Changing a nanobody against a Komagataella DNA repair methyltransferase

The starting design is a nanobody that sits with all three CDR loops against methylated-DNA--protein-cysteine methyltransferase from Komagataella. Every structure and outcome here is a model's prediction, so experiments could show different effects on binding.

Target sequence, possibly one domain of the protein: MLNYTVFTSKFGTALAVYEDDTIVYISLGSDNLKLIQEMKSDFNAIDEPINANVDQKTVEGLKHYLDNQDAPQPKYSYHLFGTKFQRDVWDRLIQSKRGETFTYSGLAEKLGLSASSSRAVANAVGANRISILIPCHRVLRKDGDLGGYRWGPTIKKKLLVEEAQSLNAV

Starting design: EVQLVESGGGLVQAGESLRLSCAASGSISRALMVGWYRQPPGKQREGVAAIYLNDSTKYAESVKGRFAISKANAKNTVYLQMNSLRPEDTAVYYCKVMRFTTDYWGQGTQVTVSS

Here is the predicted structure of the unmutated complex.
């Protein structure tokens, strides 16, 4: 049975969809009702109800991680809805660390692909449904352009700055 | 690859000011972080001041109110204005630029503050 929880974080309102400790979806925004509506739209093809869960126990680790720059990454399982290629890209991003960044071509090379696969990698990165814990915000265009981010450039910039601050304590 | 060259160090008396410059051989406008670190004699290198991609700044507690970091993107240069210098500010000062997949360090400039 899938459940969802909506909670506040320093990056905005978050919505997580999960079953037990298995995460299937995390979105960010500023409007609770819009996030719920987007979730229902994104899961419309899934013939399974998603029940609201007021108990925040499952997402406590995620909330702590979002709100505390030095918090350890929570240990969740992931159910990754996507092609094998998409899942390979997302699995590599999950292995990255705070403050690590990639170009799209650099990520292709780390996957054992030619740099010419950078467009296919970019499409897979953009198809990510699990914000922050699958850290697609860490993938940038060449020459320092942030590129796109599914949850908006303001959140992407904030995530990158927070991770840079964590590595470069002043 | 980006090269960083610091300048503006020297010997000064306590209470005086210095301005350090860090010239970068490449663009710093999209750096995730540009900043200054220092290594006092016999101590580990420590952070002094930083500017992040969102233009926010951070300062070590020991220099707040006395030091100001700035940058000129058009000149690919980072500055550190150091006012009200104290003998404990004596150190080799290093420029750091954190770009996408690579951090760059300068070779350092000596600042010596005598009483």
């Amino acid at each position: 049975m899938l459940n969802y929880t909506v909670f506040t974080s320093k990056f905005g309102t978050a919505l997580a969809v999960y079953e037990d400790d298995t995460i299937v979806y995390i979105s960010l925004g500023s409007d609770n009702l819009k996030l719920i509506q987007e979730m229902k739209s994104d899961f419309n093809a899934i013939d399974e109800p998603i029940n609201a869960n007021v108990d925040q126990k499952t997402v406590e680790g995620l909330k702590h991680y979002l709100d505390n720059q030095d918090a350890p990454q929570p240990k969740y399982s992931y159910h990754l809805f996507g092609t094998k290629f998409q899942r390979d890209v997302w699995d590599r991003l999950i292995q990255s660390k705070r403050g690590e960044t990639f170009t799209y071509s650099g990520l292709a090379e780390k996957l054992g692909l030619s740099a010419s696969s950078s467009r296919a990698v970019a499409n897979a990165v953009g198809a990510n449904r699990i914000s922050i814990l699958i850290p697609c915000h860490r993938v940038l265009r060449k020459d320092g352009d942030l590129g796109g981010y599914r949850w908006g450039p303001t959140i992407k910039k904030k995530l990158l700055v927070e991770e840079a601050q964590s590595l470069n304590a002043v | 690859e980006v090269q960083l060259v610091e300048s503006g160090g020297g010997l000064v008396q306590a209470g005086e000011s210095l301005r350090l410059s860090c010239a970068a051989s490449g663009s710093i406008s999209r750096a995730l972080m540009v900043g200054w670190y220092r290594q006092p004699p016999g101590k580990q290198r420590e952070g002094v001041a930083a500017i992040y991609l969102n233009d926010s700044t951070k300062y070590a507690e020991s220099v707040k109110g006395r030091f100001a970091i700035s940058k000129a993107n058009a000149k690919n240069t980072v500055y550190l204005q150091m006012n009200s210098l104290r003998p404990e500010d004596t150190a080799v000062y290093y420029c750091k630029v954190m770009r996408f997949t690579t951090d760059y360090w300068g070779q350092g400039t000596q600042v010596t503050v005598s009483s």

Numbering is sequential along each chain, and residues belong to the binder unless assigned to the target. CDR2 lies against a target helix: Tyr52 covers its Val161, Ala164 and Gln165, flanked by Asn54 and Lys58, while Leu53 reaches target Leu146. In CDR1, Arg30 meets target Gly144 and Met33 meets target Asn168. In CDR3, Lys96 hydrogen-bonds to that same asparagine, Met98 rests on target Ala164, and Phe100 and Thr101 lie against target loops.

Round 1. Changing arginine 30 to histidine and phenylalanine 100 to glycine is predicted to boost binding. Phe100 rests on target Leu140, Asp143 and Gly144, whereas Gly100 and His30 only graze the target. Leu32, however, gains a hydrophobic contact with target Leu160, so shedding bulk may let the nanobody settle differently. Neither change can be credited alone, and both enter the working design.

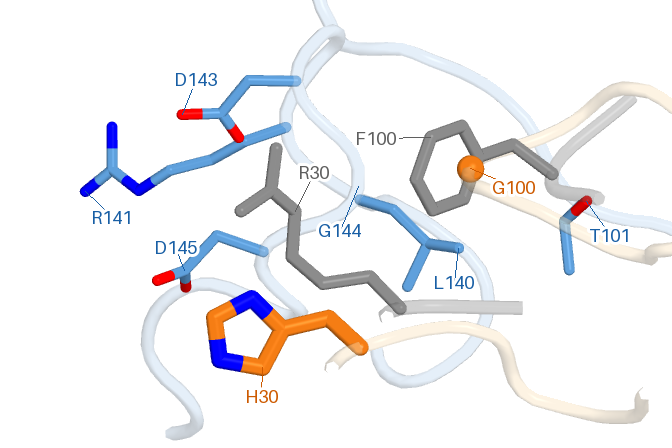
Arginine 30 to histidine and phenylalanine 100 to glycine, with old side chains gray, new ones orange, and target residues, including Leu140 and Gly144, blue. In every panel, a dashed line is a polar contact in that particular model; the text goes by what most predictions agree on, which may be fewer bonds.

Round 2. Methionine 98 to lysine, with glycine 100 to phenylalanine, is predicted to be very harmful. Met98 lightly touches target Ala164 and Asn168, but the variant cannot be placed reliably. Added charge, restored bulk or both may be responsible. The working design stands.

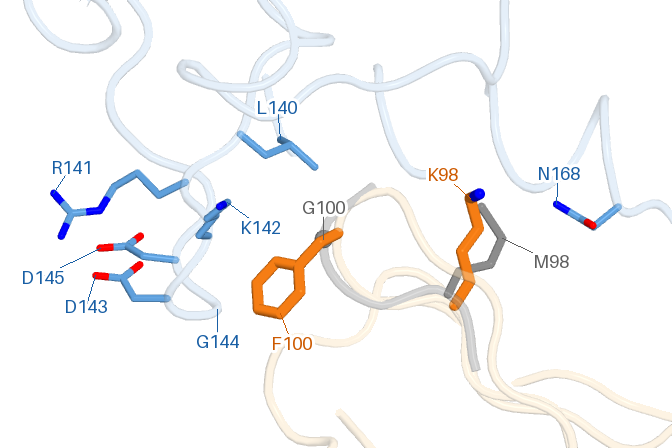
Methionine 98 to lysine and glycine 100 to phenylalanine, with target Leu140 through Asp145 and Asn168.

Round 3. Together, glycine 100 to tyrosine and threonine 101 to valine are predicted to diminish binding. Tyr100 gains contact with target Thr103 and a hydrogen bond to the backbone of target Lys142. Val101 gives up most of threonine's contact with target Thr101 and Phe102, a loss that may outweigh those gains. Neither is kept.

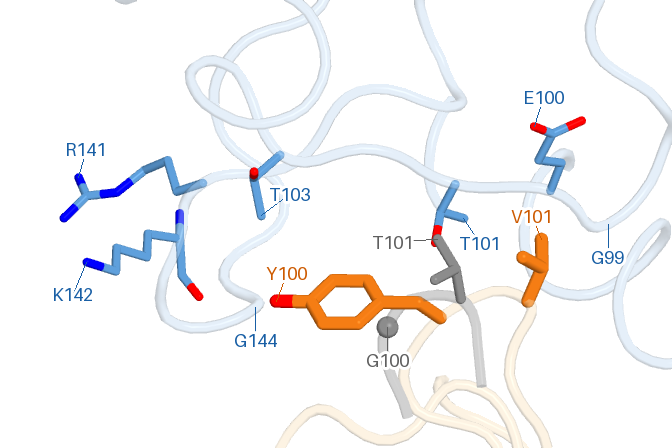
Glycine 100 to tyrosine and threonine 101 to valine near target Thr101, Thr103 and Lys142, with the old binder laid onto the new pose.

Round 4. Asparagine 54 to aspartate is predicted to boost binding greatly. Both side chains rest on target Val161, so the contacts do not explain the gain. Aspartate adds negative charge with little change in shape, and attraction to nearby target Lys157 is one possible reason. Asp54 joins the working design.

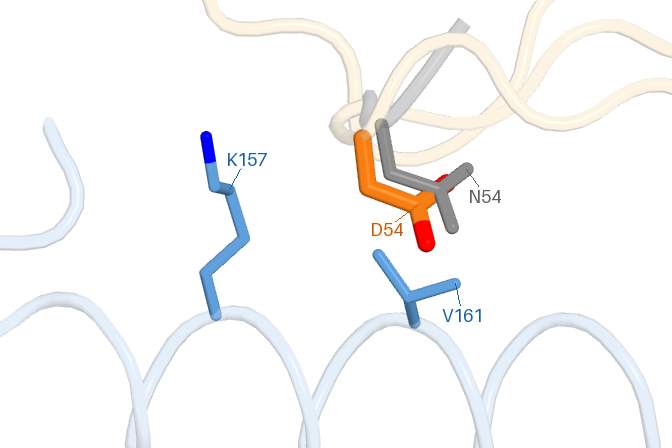
Asparagine 54 to aspartate, beside target Lys157 and Val161.

Round 5. Pairing tyrosine 52 to arginine with glycine 100 to serine is predicted to diminish binding sharply. No dependable pose emerges. A flexible, charged arginine is probably a poor substitute for a ring lying across target Val161 and Ala164, though serine may contribute. Both are dropped.

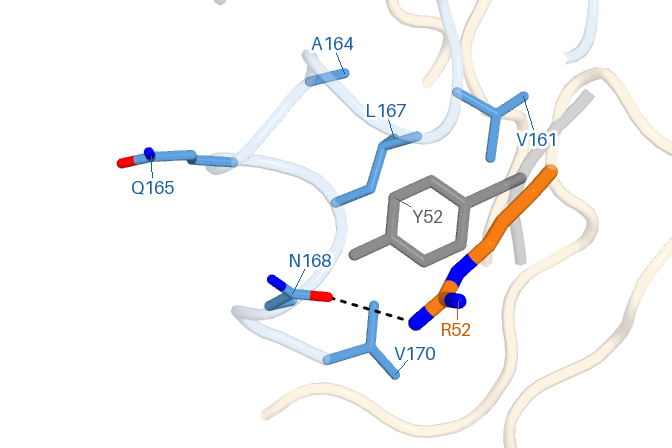
Tyrosine 52 to arginine, with target Val161, Ala164 and Gln165.

Round 6. Leucine 53 to isoleucine, again with glycine 100 to serine, is predicted to be harmful. Ile53 retains leucine's contacts with target Leu146 and Lys157, and Ser100 retains the backbone hydrogen bond that Gly100 now makes to target Thr101. Ser56 loses its hydrogen bond to target Gln165, suggesting a shift in CDR2. Leu53 and Gly100 stay.

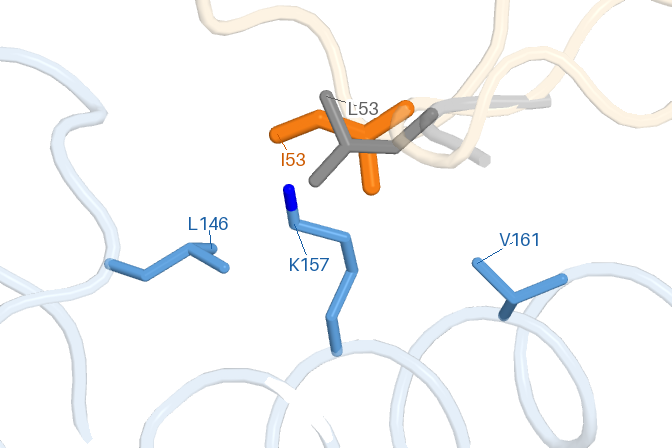
Leucine 53 to isoleucine, with target Leu146, Lys157 and Val161.

Round 7. This round changes histidine 30 to asparagine and glycine 100 to tyrosine, which is predicted to diminish binding. His30 by now lies against target Gly144 and Asp145, while Asn30 merely brushes the former. Tyr100 adds contact with target Leu140 and Gly144, including a hydrogen bond to the latter's backbone, yet the pair fares worse and is discarded.

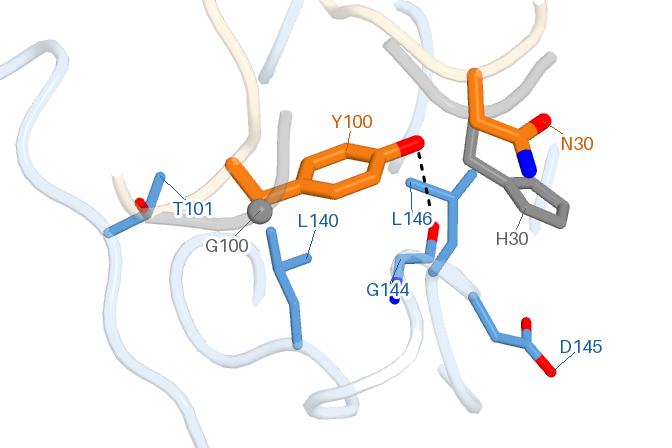
Histidine 30 to asparagine and glycine 100 to tyrosine, with target Leu140, Gly144 and Asp145.

Round 8. Valine 34 to alanine and threonine 101 to serine are together predicted to be helpful. Neither residue at 34, in CDR1, steadily touches the target, so any effect there is presumably indirect. Ser101 exchanges contact with target Phe102 for target Glu100 and hydrogen-bonds to the backbone and side chain of target Thr101. Losing a methyl group may permit this closer fit. Both changes are carried forward.

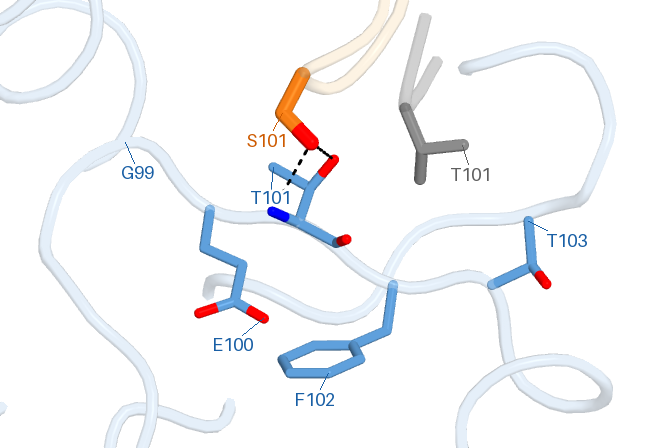
Threonine 101 to serine, along target Gly99 through Thr103.

Round 9. Changing alanine 50 to leucine and glycine 100 to methionine is predicted to be harmful. Both replace faint contacts with firmer ones: Leu50 on target Asn168, Ala169 and Val170, and Met100 on target Leu140. Meanwhile Leu32 leaves target Leu160, and Ser101 loses its packing against target Glu100 and Thr101. The added bulk may displace the rest of the interface, and neither change is kept.

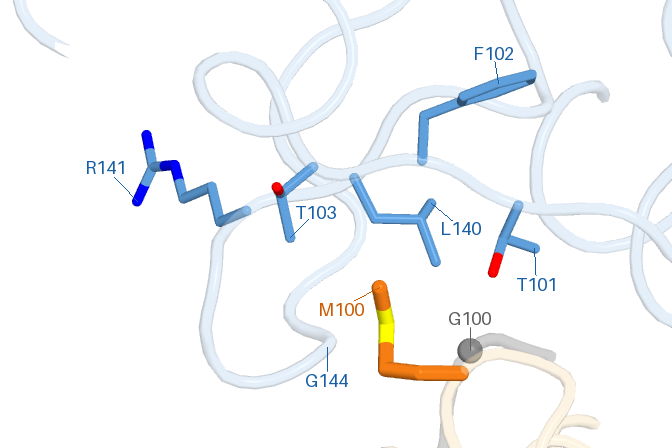
Glycine 100 to methionine, with target Thr101, Leu140 and Gly144.

Round 10. Aspartate 54 to asparagine, with serine 101 to threonine, is predicted to diminish binding greatly. Position 54 still touches target Val161, and the threonine lies along target Thr101 through Thr103 without serine's hydrogen bonds. Round 4 suggests that losing aspartate accounts for much of the drop. The working design is unchanged.

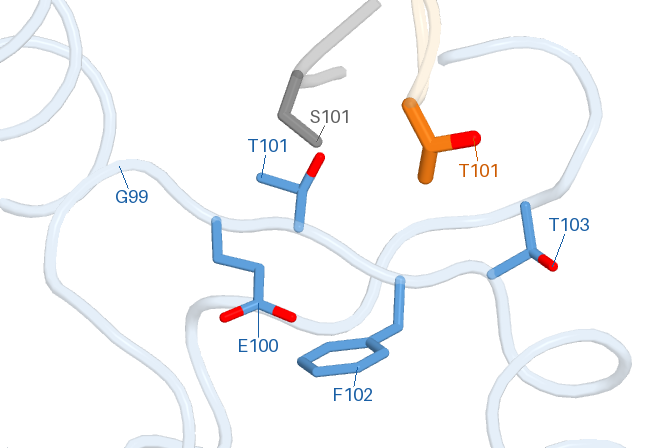
Serine 101 to threonine, along target Gly99 through Thr103.

Round 11. The combination of leucine 53 to tryptophan and glycine 100 to aspartate is predicted to be very harmful. Trp53 meets the same target residues as leucine, and Asp100 hardly engages. His30 and Met98 find new partners but lose target Asp145 and Ala164 respectively, while Leu32 loses target Leu160. Tryptophan's size, or a negative charge near the target's aspartates, could drive this rearrangement. Both are set aside.

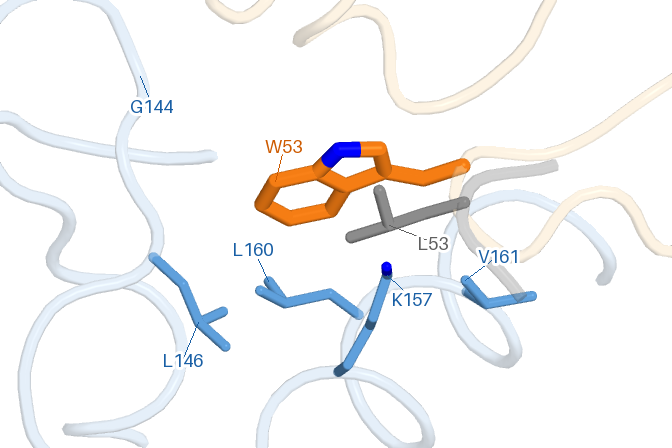
Leucine 53 to tryptophan, with target Leu146, Lys157 and Leu160.

Round 12. Tyrosine 52 to arginine, now with glycine 100 to threonine, is predicted to diminish binding severely. As in round 5, the nanobody has no reliable placement, plausibly because the ring against the target helix is gone. Neither change survives.

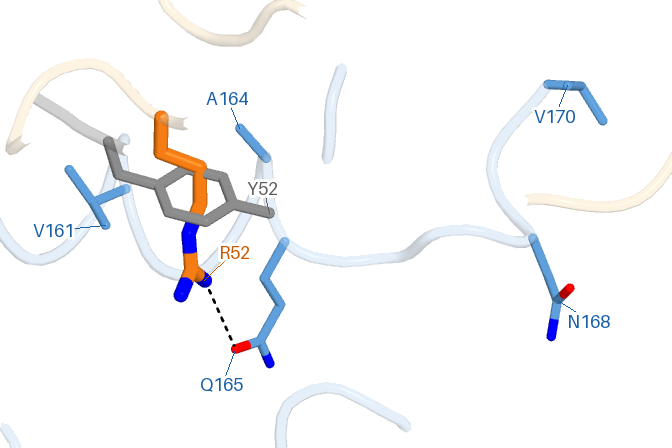
Tyrosine 52 to arginine, with target Val161, Ala164 and Asn168.

Round 13. Arginine 99 to leucine and serine 101 to valine are predicted to be harmless, leaving binding about the same. Either residue at 99 only skims target Asp143 and Gly144. Val101 trades serine's hydrogen bonds for packing along target Thr101 through Thr103, and Met98 loses target Ala164. Those bonds therefore seem dispensable, at least alongside Leu99. The working design stays as it is.

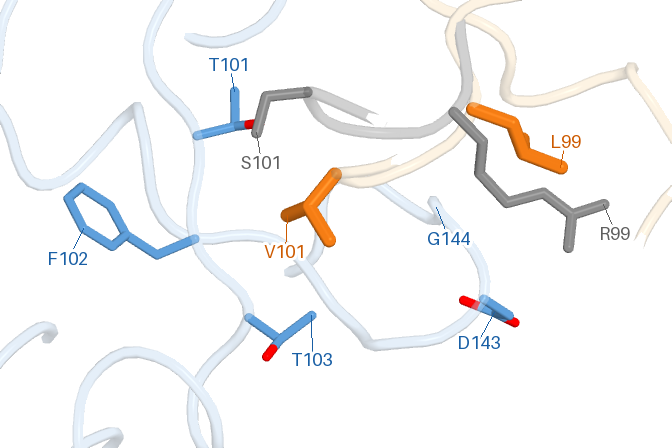
Arginine 99 to leucine and serine 101 to valine near target Thr101, Phe102 and Asp143, with the old binder laid onto the new pose.

Round 14. Changing tyrosine 52 to histidine and lysine 58 to threonine is predicted to be very harmful. Both original residues touch target Gln165, and shorter replacements may cover the helix poorly, although the new pose is too uncertain to tell. Both are rejected.

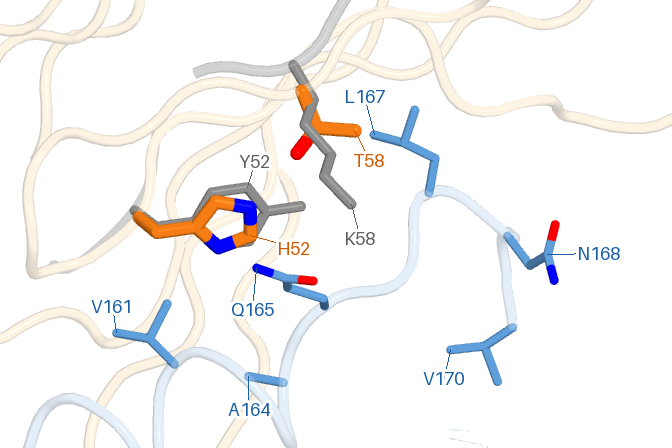
Tyrosine 52 to histidine and lysine 58 to threonine, with target Val161, Ala164 and Gln165.

Round 15. With glycine 100 to asparagine as its partner, tyrosine 52 to histidine is predicted to diminish binding sharply. Placement is uncertain even with Lys58 intact, which suggests that histidine's smaller, more polar ring cannot stand in for tyrosine. The working design holds.

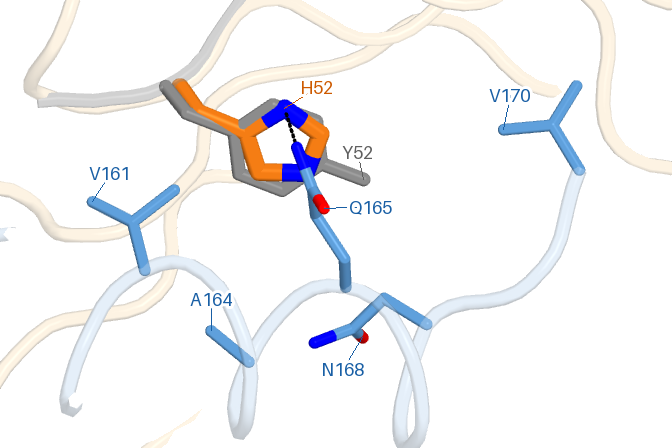
Tyrosine 52 to histidine, with target Val161, Ala164 and Gln165.

Round 16. Tyrosine 52 to aspartate and serine 101 to tyrosine are predicted to be very harmful. There is no trustworthy pose to inspect. Charge beside target Val161, crowding at target Thr101, or both could be the cause, and neither change is adopted.

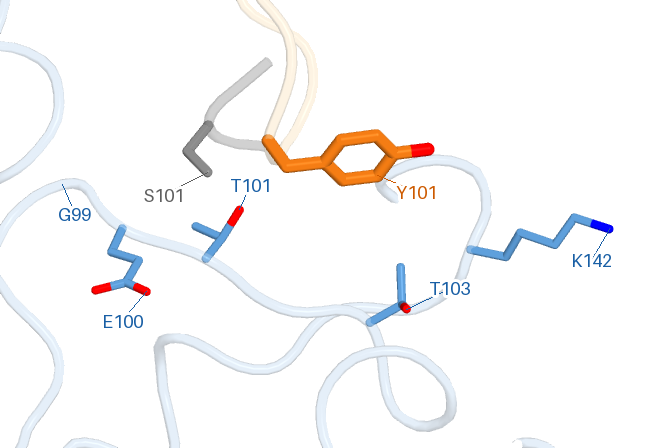
Serine 101 to tyrosine near target Glu100, Thr101 and Lys142, with the variant laid onto the earlier design's pose.

The best design is the one from round 8, which has a confidently modelled interface and is predicted to bind far better than the start. It carries arginine 30 to histidine, valine 34 to alanine, asparagine 54 to aspartate, phenylalanine 100 to glycine and threonine 101 to serine.

Final design: EVQLVESGGGLVQAGESLRLSCAASGSISHALMAGWYRQPPGKQREGVAAIYLDDSTKYAESVKGRFAISKANAKNTVYLQMNSLRPEDTAVYYCKVMRGSTDYWGQGTQVTVSS

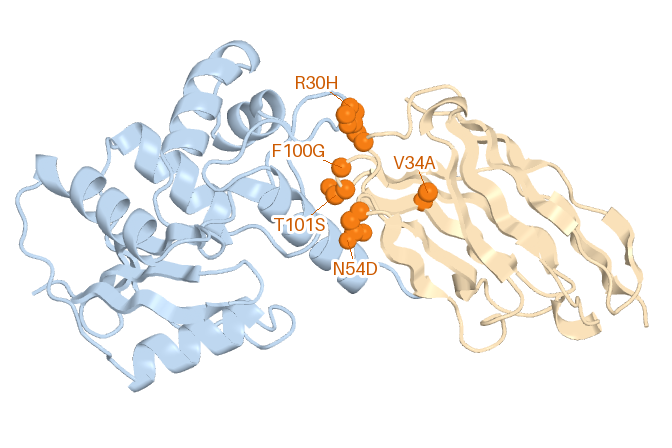
The final complex, with the target pale blue, the binder pale orange and side chains that differ from the start as orange spheres.

Against this target, the predictions favor a binder that covers the helix with an aromatic Tyr52, a medium-sized hydrophobic Leu53 and a negatively charged Asp54, the only change whose benefit is isolated. Leu32 and Met98 add hydrophobic contact, Ser56 and Lys58 engage target Gln165, and Met33 and Lys96 engage target Asn168.

Facing the target loops, they favor histidine at 30, glycine at 100 and a small residue at 101: serine, introduced with Ala34, or valine when paired with Leu99. They argue against replacing Tyr52 or Leu53, or adding a side chain at 100, although each of these is tried only alongside another change. They also disfavor bulk that gains local contacts at the expense of those elsewhere in the interface.